A nanobody against Immunity protein 50

The starting design was a nanobody of 125 residues, set against Immunity protein 50 of a polymorphic toxin system from Gammaproteobacteria. All structures were computed, and each effect was judged by how a prediction rated the interface, with nothing measured in a laboratory. Residues are numbered sequentially along each chain, not by an antibody scheme.

Target sequence: MKFDNRYIIEIGSLIIQSDDLTTEDWDSVSIIFDVGEGHVANSGFIYLGNDVEPCIAEIDDEPVAIDNKVIEFREHIESVSGHKFKQLLVQIERGSGKIKIDFEFDNHERWKITPSNINEIKGYLKPNFD

Starting nanobody: QVQLVESGGGSVQAGGSLRLSCAASGSTSSIYLMGWFRQAPGKEREGVAALRRRNGKTYYANSVKGRFTVSLDNAKNTVYLQMNSLKPEDTALYYCAASAFGLNNFLDVSVYAYWGQGTQVTVSA

Structure prediction before any mutation:
């Protein structure tokens, strides 16, 4: 699928400016965006060595900025693919600056973090850039 | 496991104040969010206020902004809800809740795994 990479660059730039990522040390991060009709929310994890900490992607003075950019990206992906993703997984490695994204178009629960799955999914979502 | 125990509910006349407390025990170091929810008779449980433990940031339902304040005493693992200028519409069973992860919709009930049994607040005209 061809799409405008400027969306990924801007989403990644906004994520690394979020309160949790500017106040904590991290090697990598995974952020899951849940997107539907009339809603968007995010959740994720910070990884540092063997440690995993929960996080969200939110900039204090602009709490909806990241989610709004994801909505804009979703509209772009629909325009080029004909499909709206239900989840977006964004993974960033701090040292290399690499960004990896994955789309989920069908299963709105694929990467959903819940009280019942948190202890398993935090390991499942750990980024692997090699 | 986290256990939550609410206290401080009661009856008050409109315009009055109450302070709710929620003591957390057990694996409290794993808590990312603490929140207050309420359920009036015949209505769905709704978010009232939440606090992100890492940075102390607070979130409020529009119906309570400026009247209610959530705060945390880390030494006692206790979250408070100060309720001022109470209205009959605030009458509800109030629940303390906690989550081991975050969602940037902090008043979403589905995020919270741990719940107290609730404390009744009744506001008379």
């Amino acid at each position: 699928m061809k799409f405008d990479n400027r969306y990924i660059i801007e989403i990644g730039s906004l994520i690394i400016q979020s309160d949790d990522l500017t106040t904590e040390d991290w090697d990598s991060v995974s952020i899951i965006f849940d997107v539907g009709e009339g809603h968007v929310a995010n959740s994720g994890f910070i990884y540092l060595g063997n440690d995993v900490e929960p996080c969200i992607a939110e900039i204090d003075d602009e709490p909806v900025a990241i989610d709004n950019k994801v909505i804009e990206f979703r509209e772009h992906i629909e325009s080029v693919s004909g499909h709206k993703f239900k989840q977006l997984l964004v993974q960033i490695e701090r040292g290399s600056g690499k960004i990896k994204i994955d789309f989920e178009f069908d299963n709105h629960e694929r990467w959903k973090i819940t009280p019942s799955n948190i202890n398993e999914i935090k390991g499942y979502l750990k980024p692997n850039f090699d | 496991q986290v256990q939550l125990v609410e206290s401080g509910g009661g009856s008050v006349q409109a315009g009055g104040s109450l302070r709710l407390s929620c003591a957390a025990s057990g694996s409290t170091s794993s808590i990312y969010l603490m929140g207050w929810f309420r359920q009036a008779p015949g209505k769905e449980r709704e978010g009232v206020a939440a606090l992100r433990r890492r940075n102390g940031k607070t979130y409020y339902a529009n119906s309570v902004k400026g009247r209610f304040t959530v705060s945390l005493d880390n030494a006692k693992n206790t979250v408070y809800l100060q309720m001022n200028s109470l209205k009959p519409e605030d009458t509800a069973l109030y629940y303390c809740a906690a989550s081991a992860f975050g969602l940037n919709n902090f008043l979403d009930v589905s995020v919270y795994a741990y719940w107290g049994q609730g404390t009744q607040v009744t506001v008379s005209a």

All three binding loops met the target. In CDR1, Y32 rested on the target's P54 and C55 and hydrogen-bonded to its D20. CDR2 faced acidic ground: R52 paired with the target's D19, R54 with D20, E24 and E53, and K57 with E58 and D60. In CDR3, F101 lay against the target's I113, T114, P115 and I118, while residues 102 to 104 followed the target strand from A41 to S43.

The first mutant, G102A, left predicted affinity about the same. Alanine kept the backbone hydrogen bond that glycine made to the target's S43, and only a few nearby contacts shifted. A methyl group apparently fitted here without adding anything, so the starting design remained the current lead.

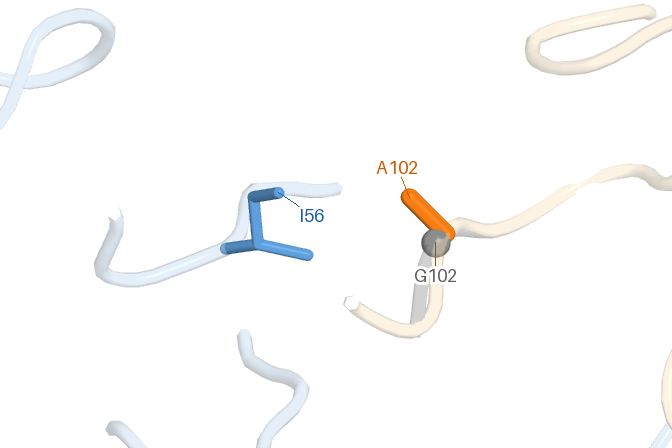
G102A beside the target's I56, with the old side chain in gray, the new one in orange and target residues in blue. In every panel, a dashed line is a polar contact in that particular model; only those that persist from model to model count as bonds in the text.

With Y32D, predicted affinity fell. Aspartate still touched the target's P54, but the tyrosine's contact with C55 and its hydrogen bond to D20 were gone. Losing a broad ring and placing a negative charge near acidic D20 could both have contributed. The edit was dropped.

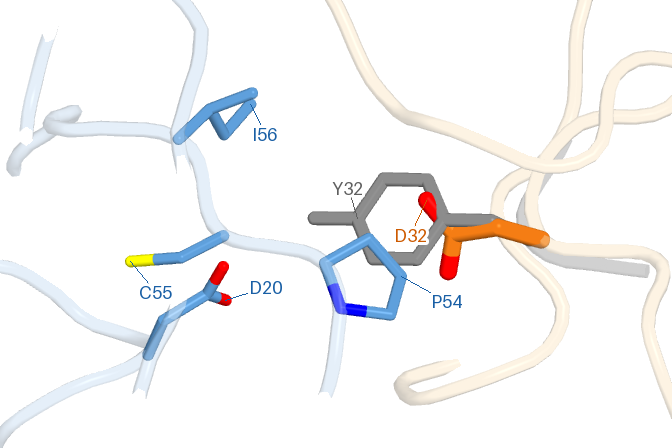
Y32D with the target's D20, P54, C55 and I56.

A mutant combining Y32F, K57I, F101G and L103Q also lowered predicted affinity. F32 retained the ring contacts without the hydrogen bond, I57 gave up the salt bridges to the target's E58 and D60, and G101 all but left the hydrophobic patch around the target's P115. Q103 gained a hydrogen bond to the target's D34. The losses plausibly outweighed that gain, though no single edit could be blamed, and none was kept.

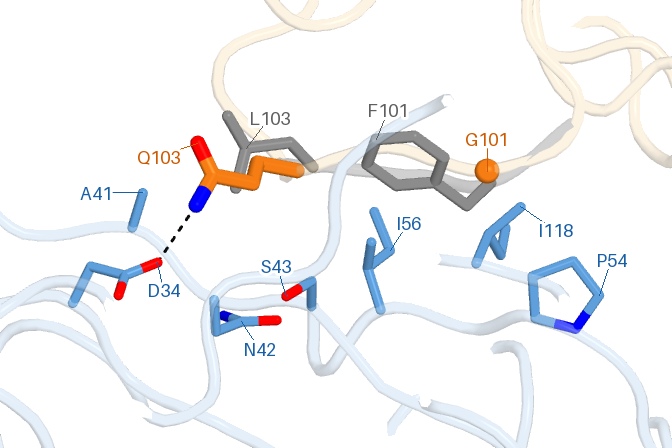
L103Q and F101G near the target's D34, A41, N42, P54 and I118.

Predicted affinity fell sharply for R54H, N55R, F101L and G102H together. The complex could not be modelled reliably, so the new contacts were unknown. Removing the salt bridges of R54 and putting a bulky ring in place of G102 were both possible causes. The lead was unchanged.

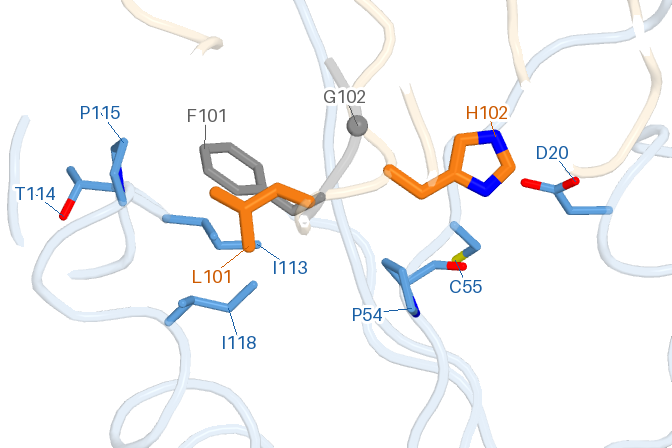
F101L and G102H laid onto the earlier design's pose, near the target's D20, P54, C55 and I113 to P115.

R52K raised predicted affinity. In this CDR2 position, arginine had paired with the target's D19 and touched I56. Lysine paired with D20 instead, and the binder's R54 also settled more closely against D20. The charge was conserved, so the gain probably came from how the slimmer side chain placed it. This mutant became the current lead.

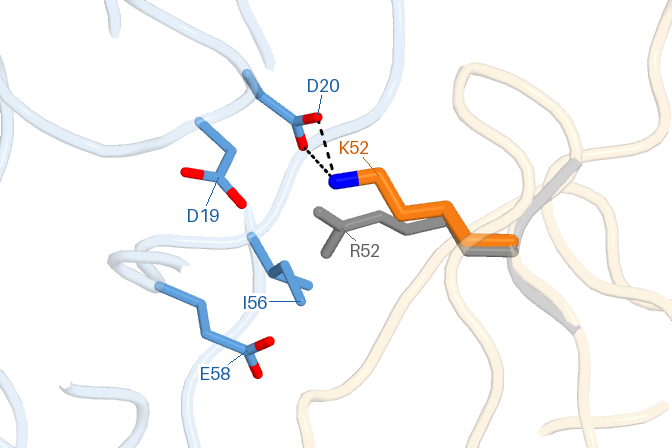
R52K with the target's D19, D20, I56 and E58.

F101V brought a rise in predicted affinity. Valine kept contact with the target's I113, T114 and P115 but no longer reached I118. Meanwhile the binder's Y32 and N104 both came against the target's I56, and its L103 eased away from A41. A compact hydrophobic side chain may have let the loops seat better while still covering the patch. The edit joined R52K in the lead.

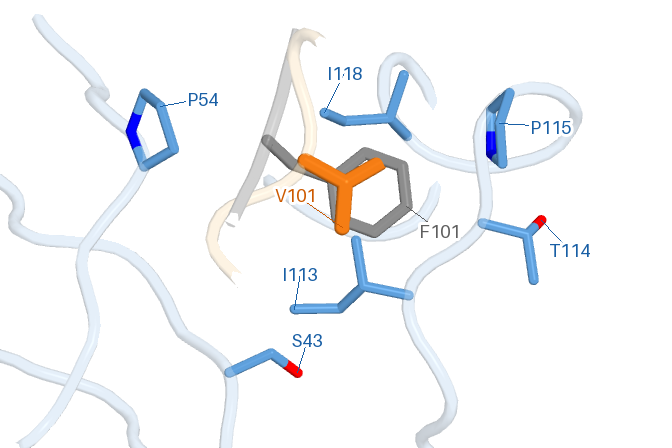
F101V with the target's I113, T114, P115 and I118.

The next mutant carried Y32F, Y59N, L103T and S110D, and predicted affinity rose. F32 covered the target's P54, C55 and I56 as tyrosine had, without the hydrogen bond to D20. Position 59, which had bonded to the target's E58 at the start, made no lasting contact just before or after the edit, and positions 103 and 110 only grazed the surface. The notable gain was a main-chain hydrogen bond between the binder's G102 and the target's G44, which suggested a better fit of CDR3 along the strand. No edit could be credited alone, and all four were carried forward.

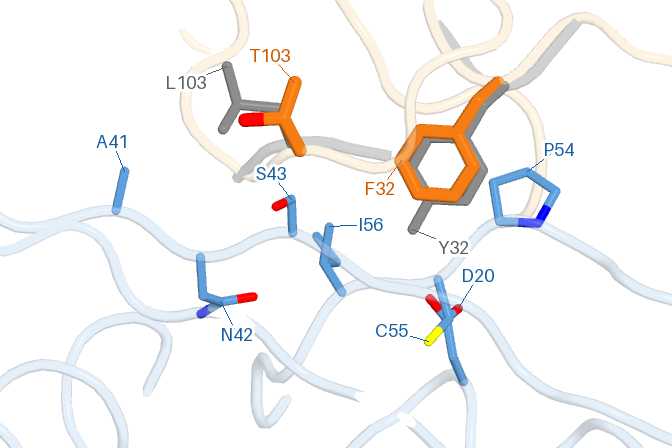
Y32F and L103T near the target's D20, N42, S43 and P54 to I56.

R54G, N55Y, T103G and D110E together caused a large fall in predicted affinity. R54 had formed salt bridges with the target's D20 and E24 and a hydrogen bond to the backbone of P54, and glycine replaced none of this. Y55 traded a hydrogen bond to the target's D19 for bonds to T23 and E24, E110 paired with the target's K112, and G103 stayed marginal. These new polar contacts did not compensate, and the missing arginine was the likeliest cause. The mutant was discarded.

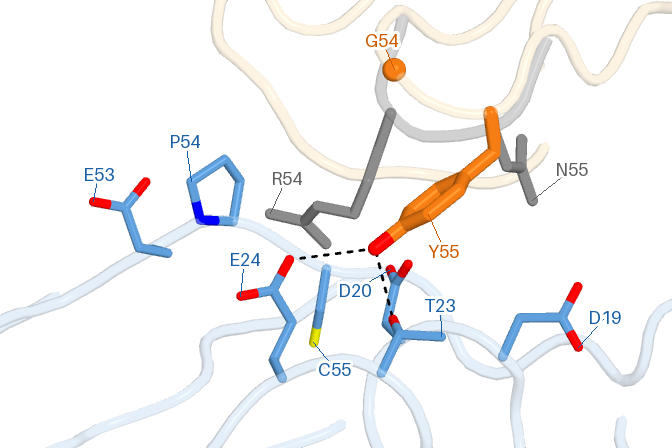
R54G and N55Y with the target's D19, D20, T23, E24 and P54.

N105A made no appreciable difference to predicted affinity. Both side chains merely brushed the target's A41, so there was little to lose. The binder's T103 picked up a hydrogen bond to the backbone of the target's N42 without evident benefit, and the lead kept its asparagine.

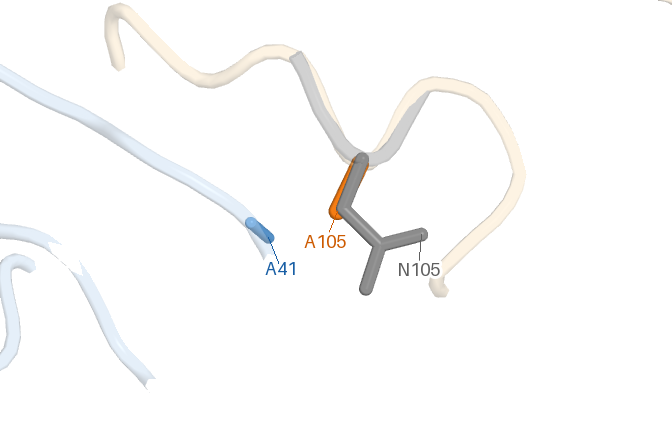
N105A beside the target's A41.

Predicted affinity held level with A100I. Alanine had scarcely reached the target's P54 and I118, whereas isoleucine lay against I118. The added hydrophobic contact seemed too peripheral to matter, and the edit was not adopted.

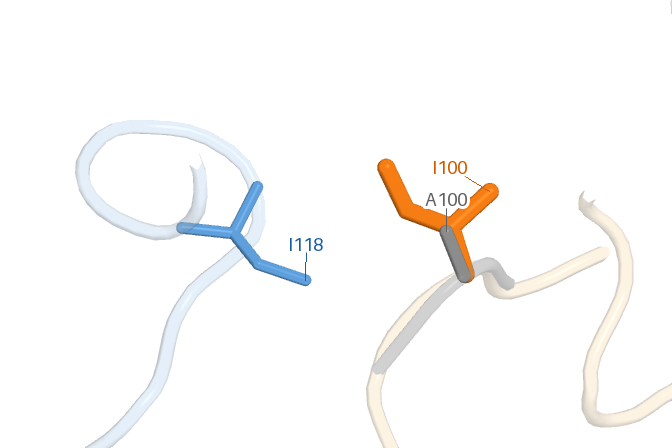
A100I beside the target's I118.

For N55D, T103R, N104F and Y112S, predicted affinity dropped steeply, and no trustworthy arrangement of the complex emerged. In the lead, N104 had hydrogen-bonded to the target's D67 and to the backbone of N42, and a phenylalanine side chain cannot form such bonds. D55 also put a negative charge where asparagine had bonded to the target's D19. Either could have mattered, as could the edits at the lightly engaged positions 103 and 112. None was retained.

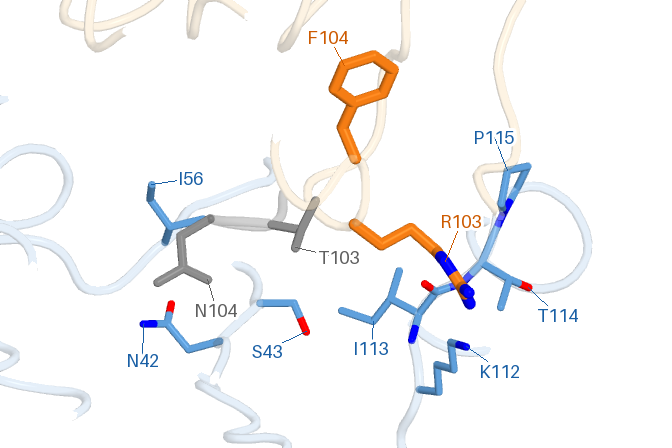
N104F and T103R laid onto the earlier design's pose, near the target's N42, S43, I56 and K112 to P115.

Combining F32Y, R54F, N104R and A113S led to a large fall in predicted affinity. Y32 regained its hydrogen bond to the target's D20, but F54 could only lean on the target's E24 and E53, with no charge to pair with them. R104 formed salt bridges with the target's E58 and D67 while abandoning A41 and N42, and S113 loosened from the target's P115. The bond from the binder's G102 to the target's G44 gave way to one with S43. The changes at 54 and 104 were the leading suspects, though neither was tested alone. The current lead stood.

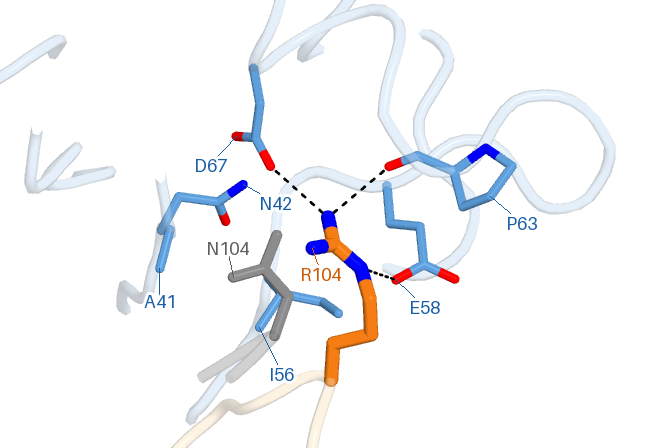
N104R with the target's A41, N42, I56, E58 and D67.

A100V left predicted affinity essentially unchanged. Like isoleucine, valine reached the target's I118, again suggesting that extra contact there was worth little. Alanine stayed.

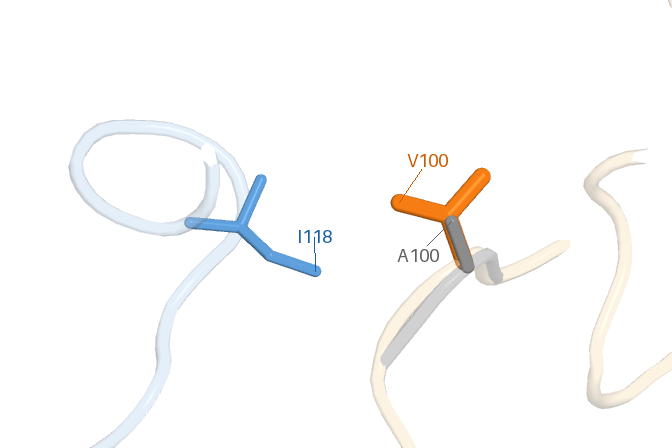
A100V beside the target's I118.

With D110N, predicted affinity was much as before. Aspartate and asparagine both sat at the fringe of the interface near the target's P115, so the charge appeared dispensable. The lead retained D110.

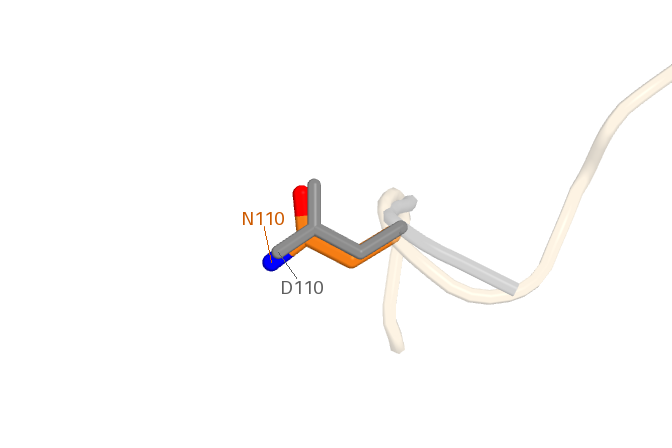
D110N, with no target residue close enough to be drawn.

G102N lowered predicted affinity greatly. Asparagine bonded to the target's D20 and pressed against P54, C55 and I56, but the main-chain bond to G44 disappeared. The binder's F32 lost the target's C55 and I56, and its K52 switched from D20 to E58. The new side chain seemed to take space that its neighbours needed. Since alanine had been tolerated in the starting design, the position apparently had room for only a very small residue. The edit was rejected.

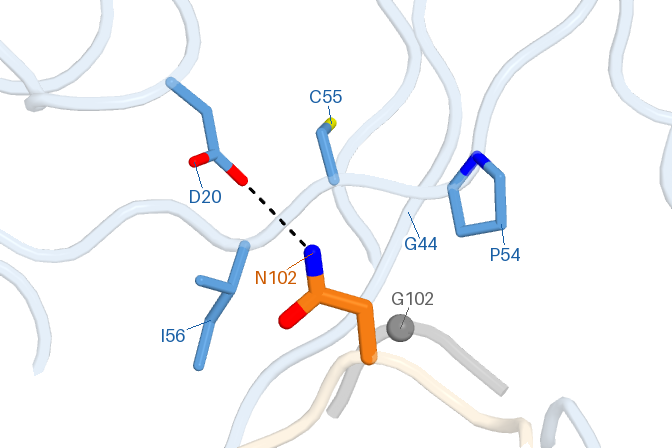
G102N with the target's D20, G44, P54, C55 and I56.

The best design overall therefore carried Y32F, R52K, Y59N, F101V, L103T and S110D. Its predicted affinity was far above that of the starting design, and its interface was modelled with confidence.

Final nanobody: QVQLVESGGGSVQAGGSLRLSCAASGSTSSIFLMGWFRQAPGKEREGVAALKRRNGKTNYANSVKGRFTVSLDNAKNTVYLQMNSLKPEDTALYYCAASAVGTNNFLDVDVYAYWGQGTQVTVSA

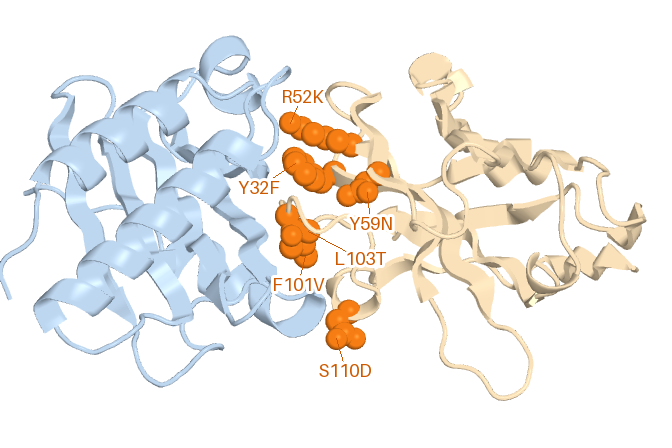
The whole final complex, with the target in pale blue, the binder in pale orange and side chains that differ from the start as orange spheres.

Against this target, the predictions favored positive charge in CDR2: lysine at binder position 52 for the target's D20, and arginine at 54 for D20 and E24, with N55 bonding to D19. They favored an aromatic ring at 32 over the target's P54 to I56, and a compact hydrophobic valine at 101 against its I113 to P115, with the binder's A113 alongside. Along the target strand from A41 to G44, the preferred design had glycine at 102 and asparagine at 104, which also reached the target's D67. Binder positions 100, 105 and 110 tolerated the substitutions tried without gaining from them. The predictions argued against aspartate at 32 and anything much larger than alanine at 102. They also disfavored replacing R54 or N104, although that evidence came only from combined edits. New contacts were of little use when they came at the expense of these central ones.